R121 of the target, an SRPBCC family protein from Pseudonocardia, stood out as a charged residue in a largely hydrophobic stretch, and the starting antibody Fv surrounded it with side chains from both VH and VL. All structures and binding effects described here were computed with a model, and none was measured.

Wait-free numbering aside, the sequences were as follows, with residues numbered sequentially along each chain.

Target: MRIEADETRSFAIPAERVWPLVSVVHGYLDCIPEVIAYETDSADLTAAFDARLKVGPVQWKVPGSAAVTPVVPGREVAVQLTAPKLVLGYEGALSLTDVGAGAVRVGYRGAITCEHAMIARLHFLLRQILVDHVDLVLDGIVGQAERSYQAERALLGRSGAPHRRS

Starting design: VH: EVQLVQSGAEVKKPGESLRISCKGSGYTFTDWYIEWVRQMPGKGLEWMGDIYPYDSDINYSPSFQGHVTISADKSISTAYLQWSSLKASDTAMYYCARISLFELGALAYWGQGTLVTVSS VL: DIVMTQTPLSLPVTPGEPASISCKSSQSLWDDLFEEDALTWYLQKPGQSPQLLIYWASNRASGVPDRFSGSGSGTDFTLKISRVEAEDVGVYYCQNDYSIPFTFGQGTKLEIK

Modelled complex:
């Protein structure tokens, strides 16, 4: 079973302000509400995590691993997760395209594969998890960074130097 | 409440086509696989396959692959089982079913069945 | 395909006495995620659709009387009825929920002597 989601949005923030936030593994794990704990390596490129899968009245802790690979530094990153007990793999790809005027186009696509026969029957839950993850990466990481950047610019404009006159 | 309501009994001749239906209500139809189960006269239950109506992801039992067509129309919350050319050996009761979230993996909801009789 | 084998195929029982039905799978149904066996039991009463009795080998579905119990693990499973009642008449099926195709056993017909 394979589920895919793909979203692209433009943000009023320079690409160089976004890259540090999307090139580390913890950023993606924070955008998966089912992940309840993780430990990263010193470079913040790999992690071991625990997720909580809730099905009806029962829930399980599901261990997994994650990795982030800068495919093209400053522009493209690959995201990989595995959860062996679910027979689940995840492949994500995020891209930054400078569109001028201090703006960036951010694309994020992800795919879940799952071969656990009983869990695969809950296709809608896995789809919901994937869609929420993609939305949180765009809105929760990049959108929050945009809002902070714009607030910073607004404060500097209010406190800026007086205009000179001729 | 979850309900699966199937189309009525059918009497057909060999070589005729047939499509029977299963209408789901009381839940989000596109979120759940609809399973099909055959029961030949005096015989046991046989899992035929299933469909995920959202994107028409279909699984067939190898015994039924190429012999029937499973499909769905999500706009009317209905799954279908179809034959292009019926055989006498297709005479059976056909059930649709769905799992429950609480008894994951187990078929908790069943339609009332559609009896298909194919005779010359 | 996982082959599910039930014994006996016919089970005449005197009311009030216990009944036991065996189901054997051609391979293990143990699931590492659930830490349970993916084995389900159904009852089909005369003229009715099947109804769920037991899921994950030993858990009774909602509304199922406690005289029904499931046990076993791996490849060997048993459904027991502690005291058979007239309403228990019908055909009992086990099903593999471990992998596609989700095969059923042949059925065990329980009848009152």
């Amino acid at each position: 079973m394979r589920i895919e989601a793909d979203e692209t949005r433009s943000f009023a923030i320079p690409a160089e302000r976004v890259w540090p936030l999307v090139s580390v593994v913890h950023g993606y794990l924070d955008c998966i509400p089912e992940v309840i704990a993780y430990e990263t390596d010193s470079a913040d490129l790999t992690a071991a995590f625990d997720a909580r899968l809730k099905v009806g009245p029962v829930q399980w802790k599901v261990p997994g691993s994650a990795a982030v690979t800068p495919v093209v530094p400053g522009r493209e990153v690959a995201v990989q997760l595995t959860a062996p007990k679910l027979v689940l793999g995840y492949e994500g790809a995020l891209s930054l395209t400078d569109v001028g005027a201090g703006a960036v186009r951010v694309g994020y696509r992800g795919a879940i594969t799952c071969e656990h026969a009983m869990i695969a029957r809950l296709h809608f839950l896995l789809r919901q998890i994937l869609v929420d993850h993609v939305d949180l990466v765009l809105d929760g990481i990049v959108g929050q960074a945009e809002r902070s950047y714009q607030a910073e610019r607004a404060l500097l404009g209010r406190s800026g130097a007086p205009h000179r006159r001729s | 409440e979850v309900q699966l309501v199937q189309s009525g009994a059918e009497v057909k001749k060999p070589g005729e086509s047939l499509r029977i239906s299963c209408k789901g209500s009381g839940y989000t139809f596109t979120d759940w696989y609809i399973e099909w189960v055959r029961q030949m006269p005096g015989k046991g239950l046989e899992w035929m396959g299933d469909i995920y109506p959202y994107d028409s992801d279909i699984n067939y039992s190898p015994s039924f692959q190429g012999h029937v067509t499973i499909s769905a129309d999500k706009s009317i919350s209905t799954a279908y089982l179809q034959w292009s050319s019926l055989k006498a050996s297709d005479t059976a009761m056909y059930y649709c079913a769905r799992i429950s979230l609480f008894e994951l993996g187990a078929l908790a909801y069943w339609g009332q069945g559609t009896l298909v009789t194919v005779s010359s | 395909d996982i082959v599910m084998t039930q014994t006996p195929l016919s089970l005449p029982v005197t009311p009030g006495e216990p009944a036991s039905i065996s189901c054997k799978s051609s391979q293990s149904l143990w699931d590492d995620l659930f830490e349970e066996d993916a084995l389900t039991w159904y009852l089909q009463k005369p003229g009715q659709s099947p109804q769920l009795l037991i899921y994950w080998a030993s858990n009774r579905a909602s509304g199922v009387p406690d005289r029904f119990s499931g046990s076993g693990s791996g490849t060997d499973f048993t459904l027991k009825i502690s005291r058979v009642e007239a309403e228990d008449v019908g055909v009992y099926y086990c099903q593999n929920d471990y992998s596609i195709p989700f095969t059923f056993g042949q059925g065990t017909k329980l009848e009152i002597k």

Residues marked VH or VL belong to the antibody, and the others to the target. VH E35 formed a salt bridge with R121, while VH Y33, VH I99 and VL F102 packed around it. CDR-L1 and CDR-H3 covered a hydrophobic patch including V55, W60, M118 and I119, and CDR-H1 and CDR-H2 between them met H123, F124 and R127. Each round was compared with the parent sequence, meaning the best design up to that point.

The first round, VH L104A, shortened a CDR-H3 leucine that lay against M118 and L122. Predicted binding was weaker. The alanine only grazed M118, and a salt bridge appearing between VL D97 and R121 apparently did not make up for the lost packing.

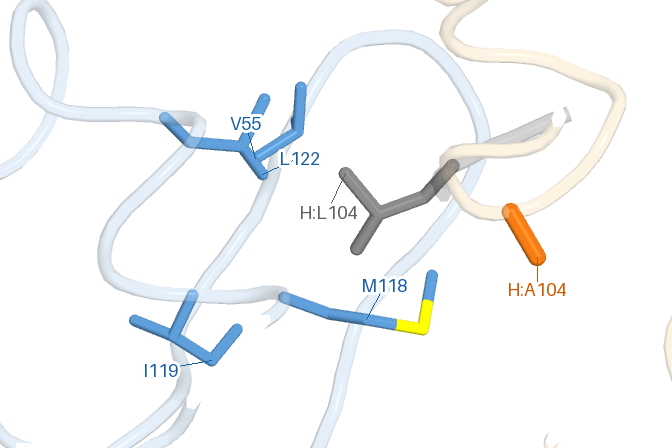
VH L104A beside V55, M118, I119 and L122, with the old side chain gray, the new one orange and target residues blue. In every panel, a dashed line is a polar contact in that particular model; some don't hold up in repeat predictions, and the text doesn't count them.

The second round introduced VL D31Y in CDR-L1, where the aspartate touched and hydrogen bonded to H116. Predicted affinity decreased sharply. The variant could not be placed reliably on the target, so its contacts were unknown, but a bulky ring may have been unable to reproduce the short polar link to the histidine.

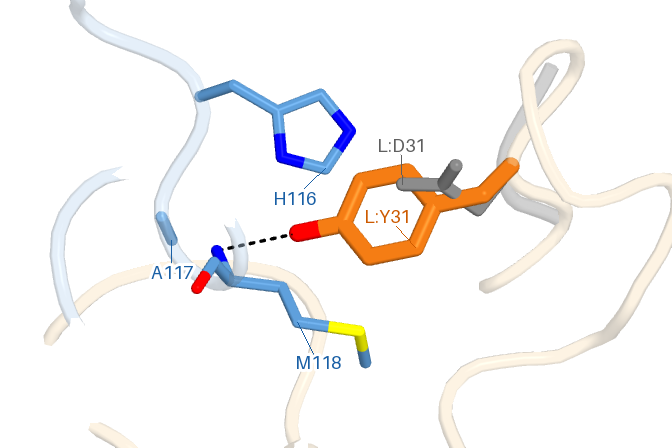
VL D31Y with target residues H116, A117 and M118.

In the third round, VH L104N put an amide of similar size in place of the leucine contacting M118 and L122. The variant scored below the parent sequence. The asparagine made only marginal contact with W60 and M118, and VL W56 lost its packing against M118. A small polar group was probably a poor partner for this greasy surface.

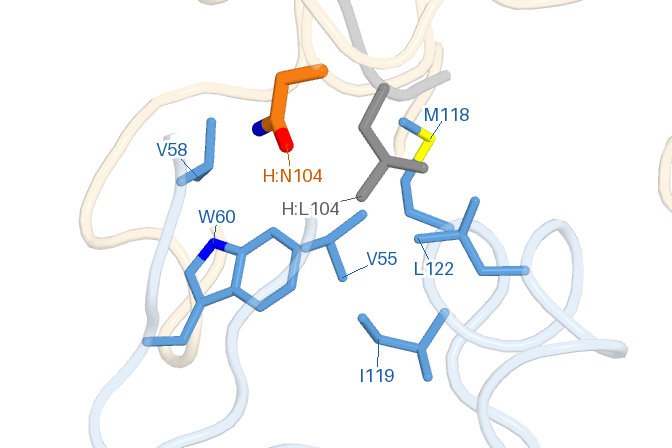
VH L104N among target residues including W60, M118 and L122.

The fourth round tested VL F34N, removing a CDR-L1 ring that touched W60, H116, M118 and I119. Predicted binding was stronger, and the variant became the parent sequence. The asparagine packed against W60 and hydrogen bonded to it, while VH L104 also gained contact with W60. Tryptophan offers a hydrogen bond donor as well as a nonpolar face, and engaging both may have outweighed the broader contacts of phenylalanine.

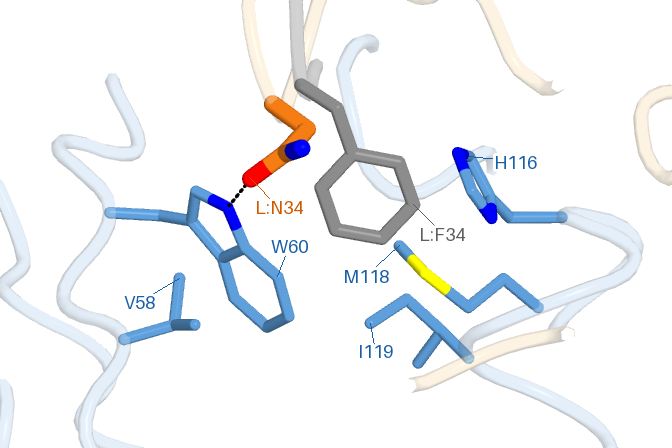
VL F34N with target residues W60, H116, M118 and I119.

The fifth round, VH D55G, removed a CDR-H2 side chain that only brushed H123. Predicted affinity was about the same, and the replacement was not kept. The glycine had no consistent contact with the target, suggesting that this position contributed little.

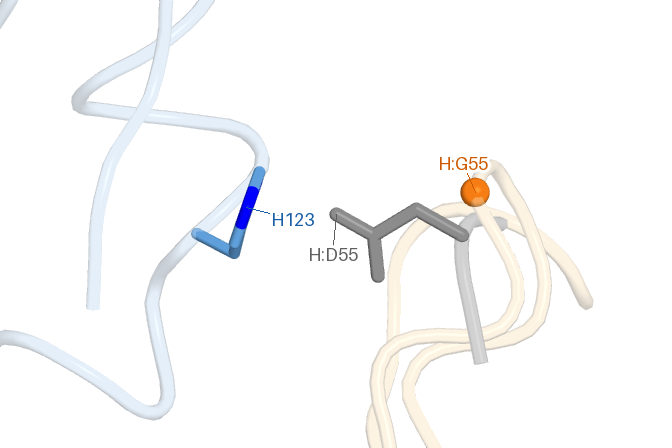
VH D55G near target residue H123.

In the sixth round, VH L104R replaced a leucine that by then contacted V55, W60, M118 and L122. This was predicted to be harmless, though without benefit, and the leucine stayed. The arginine packed against V58 instead. Its long aliphatic stem may have supplied substitute packing, although the contacts did not fully explain the tolerance.

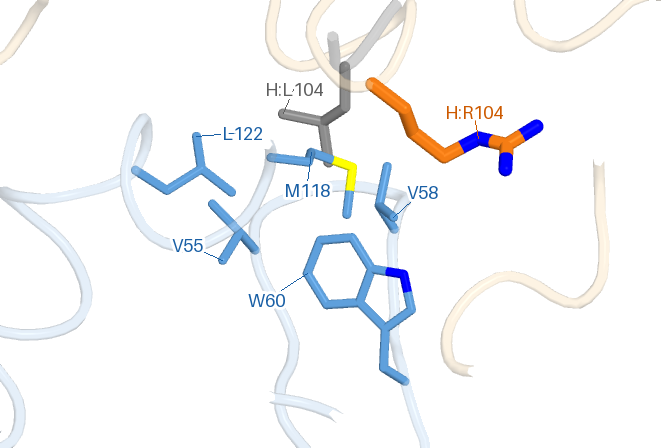
VH L104R with target residues V55, V58, W60, M118 and L122.

The seventh round made VH Y54L in CDR-H2, where the tyrosine rested against R127. The variant scored level with the parent sequence and was set aside. Leucine preserved the contact, and R127 exchanged a salt bridge with VH D31 for one with VH D55, plausibly an even trade.

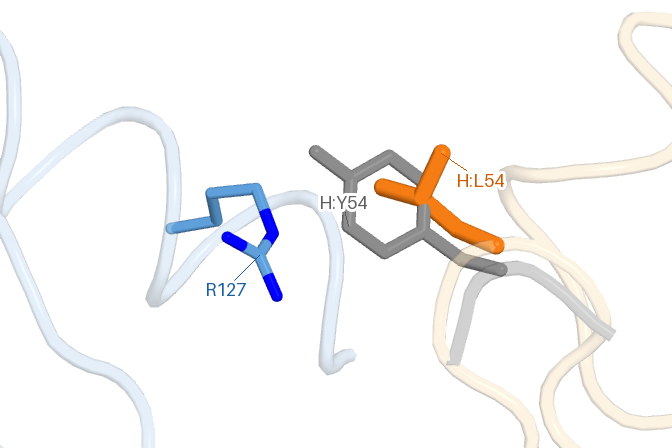
VH Y54L beside target residue R127.

The eighth round, VL L33V, trimmed a CDR-L1 leucine seated among W60, K85, L86 and I119. The variant was predicted to bind much worse. Valine retained the first three contacts but no longer reached I119, which suggested that side chain length and shape mattered here beyond hydrophobicity alone.

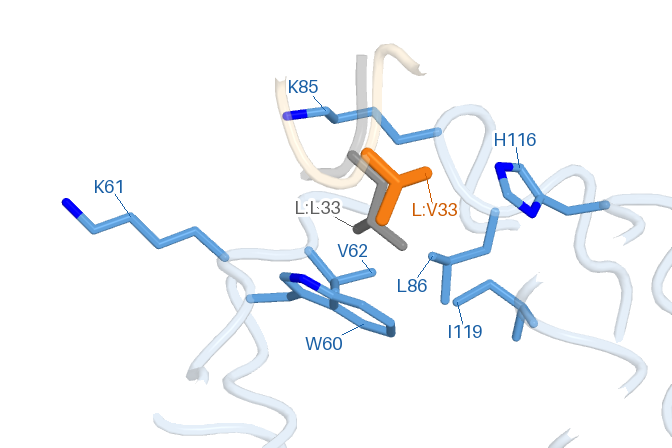
VL L33V among target residues including W60, K85, L86 and I119.

In the ninth round, VH Y54W enlarged the ring lying against R127. Predicted binding was essentially unchanged, and the tyrosine was retained. Tryptophan also packed against R127, and VH Y52 gained a hydrogen bond to H123. Together with the leucine result, this implied a permissive contact that several sizeable side chains could provide.

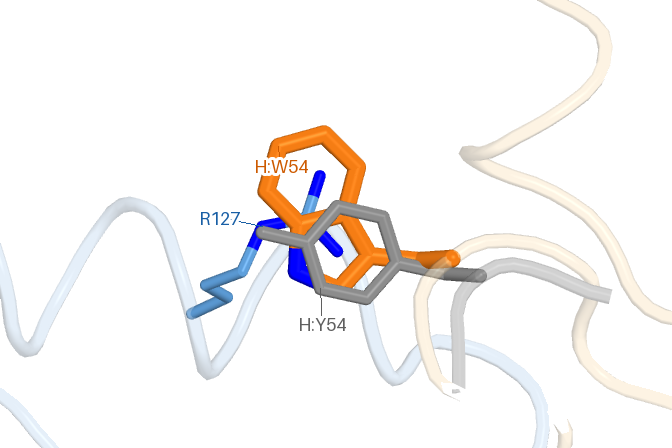
VH Y54W beside target residue R127.

The tenth round tested VH Y52N. This CDR-H2 tyrosine packed against H123 and hydrogen bonded to R127 and the backbone of F124. Predicted affinity increased, and the replacement joined VL F34N in the parent sequence. The asparagine both touched and hydrogen bonded to H123, while VH D31 gained a backbone hydrogen bond to H123 and lost its salt bridge with R127. The smaller residue probably let the loops settle into a better polar arrangement around the histidine.

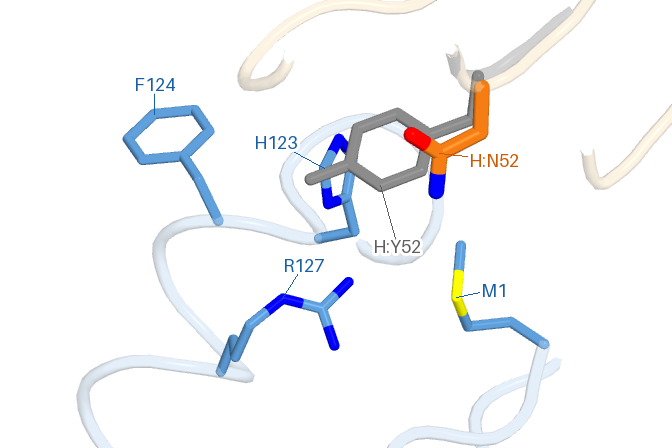
VH Y52N with target residues M1, H123, F124 and R127.

The eleventh round, VH G105W, added a large ring to a CDR-H3 glycine that lay at the very edge of contact with R121. The replacement was predicted to be harmful. The tryptophan reached W60, M118, I119 and L122, but VH L104 lost M118 and picked up V58. The ring may have displaced its neighbour or strained a loop that relied on the flexibility of glycine.

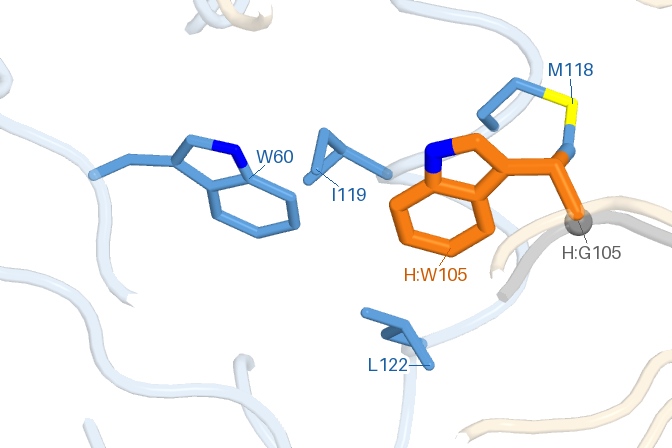
VH G105W with target residues W60, M118, I119 and L122.

In the twelfth round, VL I100R changed a CDR-L3 residue with no persistent target contact. Predicted affinity hardly moved, and the parent sequence stood. The arginine only skimmed R121, presumably too peripherally for the like charges to matter.

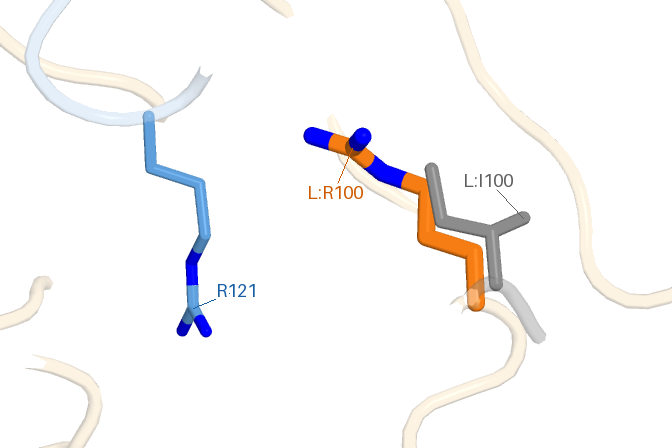
VL I100R near target residue R121.

The thirteenth round, VL L33D, placed a carboxylate where leucine contacted W60, K85, L86 and I119. Predicted binding was far weaker, and no dependable bound arrangement emerged. Despite the nearby K85, burying a charge among mostly nonpolar groups was probably costly.

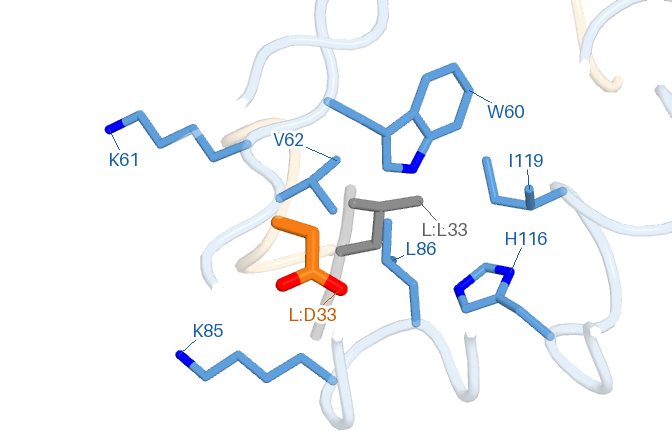
VL L33D among target residues including W60, K85, L86 and I119.

The fourth replacement of VH L104, then touching W60, M118 and L122, was VH L104E in the fourteenth round. It scored far below the parent sequence. Glutamate left those residues for V58, as arginine had done in an earlier parent without penalty, so the contacts alone did not explain the difference. A carboxylate on a shorter stem may have been harder to keep hydrated beside this patch.

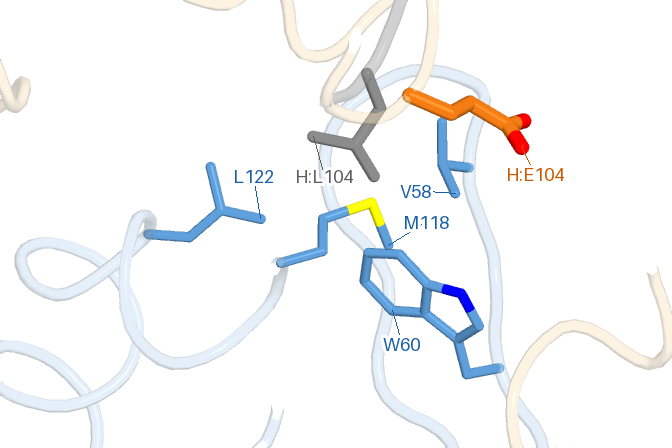
VH L104E with target residues V58, W60, M118 and L122.

The fifteenth round, VL L33Q, offered a neutral amide in place of the leucine packed among W60, K85, L86 and I119. Predicted affinity decreased steeply, and the model gave no trustworthy placement. Read alongside valine and aspartate, this suggested a need for both the reach and the nonpolar character of leucine.

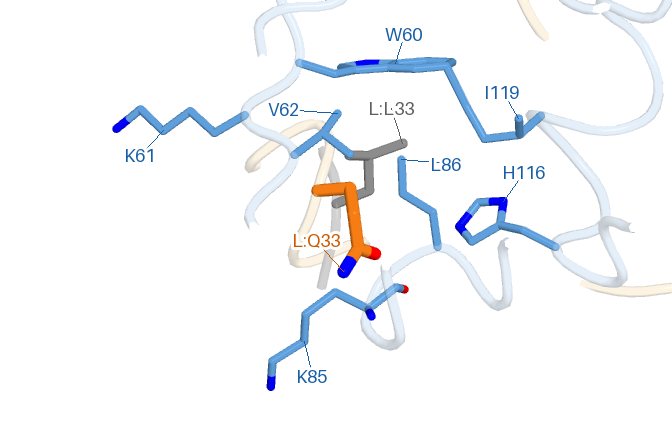
VL L33Q among target residues including W60, K85, L86 and I119.

The best design overall carried VL F34N and VH Y52N. It was predicted to bind far better than the starting design, with moderate confidence in the modelled interface.

Final design: VH: EVQLVQSGAEVKKPGESLRISCKGSGYTFTDWYIEWVRQMPGKGLEWMGDINPYDSDINYSPSFQGHVTISADKSISTAYLQWSSLKASDTAMYYCARISLFELGALAYWGQGTLVTVSS VL: DIVMTQTPLSLPVTPGEPASISCKSSQSLWDDLNEEDALTWYLQKPGQSPQLLIYWASNRASGVPDRFSGSGSGTDFTLKISRVEAEDVGVYYCQNDYSIPFTFGQGTKLEIK

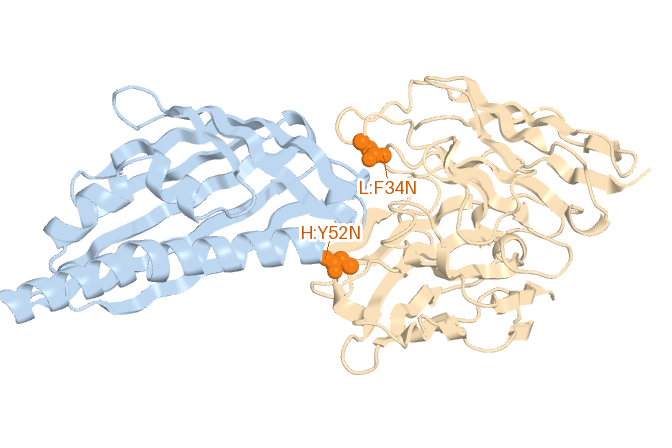
The final complex, with the target pale blue, the antibody pale orange and the side chains of VL N34 and VH N52 as orange spheres.

Overall, the predictions favored hydrophobic packing on the W60 patch combined with compact hydrogen bonding partners: asparagine at VL 34 for W60, asparagine at VH 52 for H123 and aspartate at VL 31 for H116. Leucine was strongly preferred at VL 33, where it reached I119. It also suited VH 104, against M118 and L122, where arginine was the only tolerated alternative tried. VH E35, VH Y33, VH I99 and VL F102 still enclosed R121 in the final model, although their importance was never tested. VH 54, VH 55 and VL 100 accepted replacements without gain. The predictions argued against shortening VL L33 or making it polar, against small or acidic residues at VH 104, and against large rings at VL 31 or VH 105.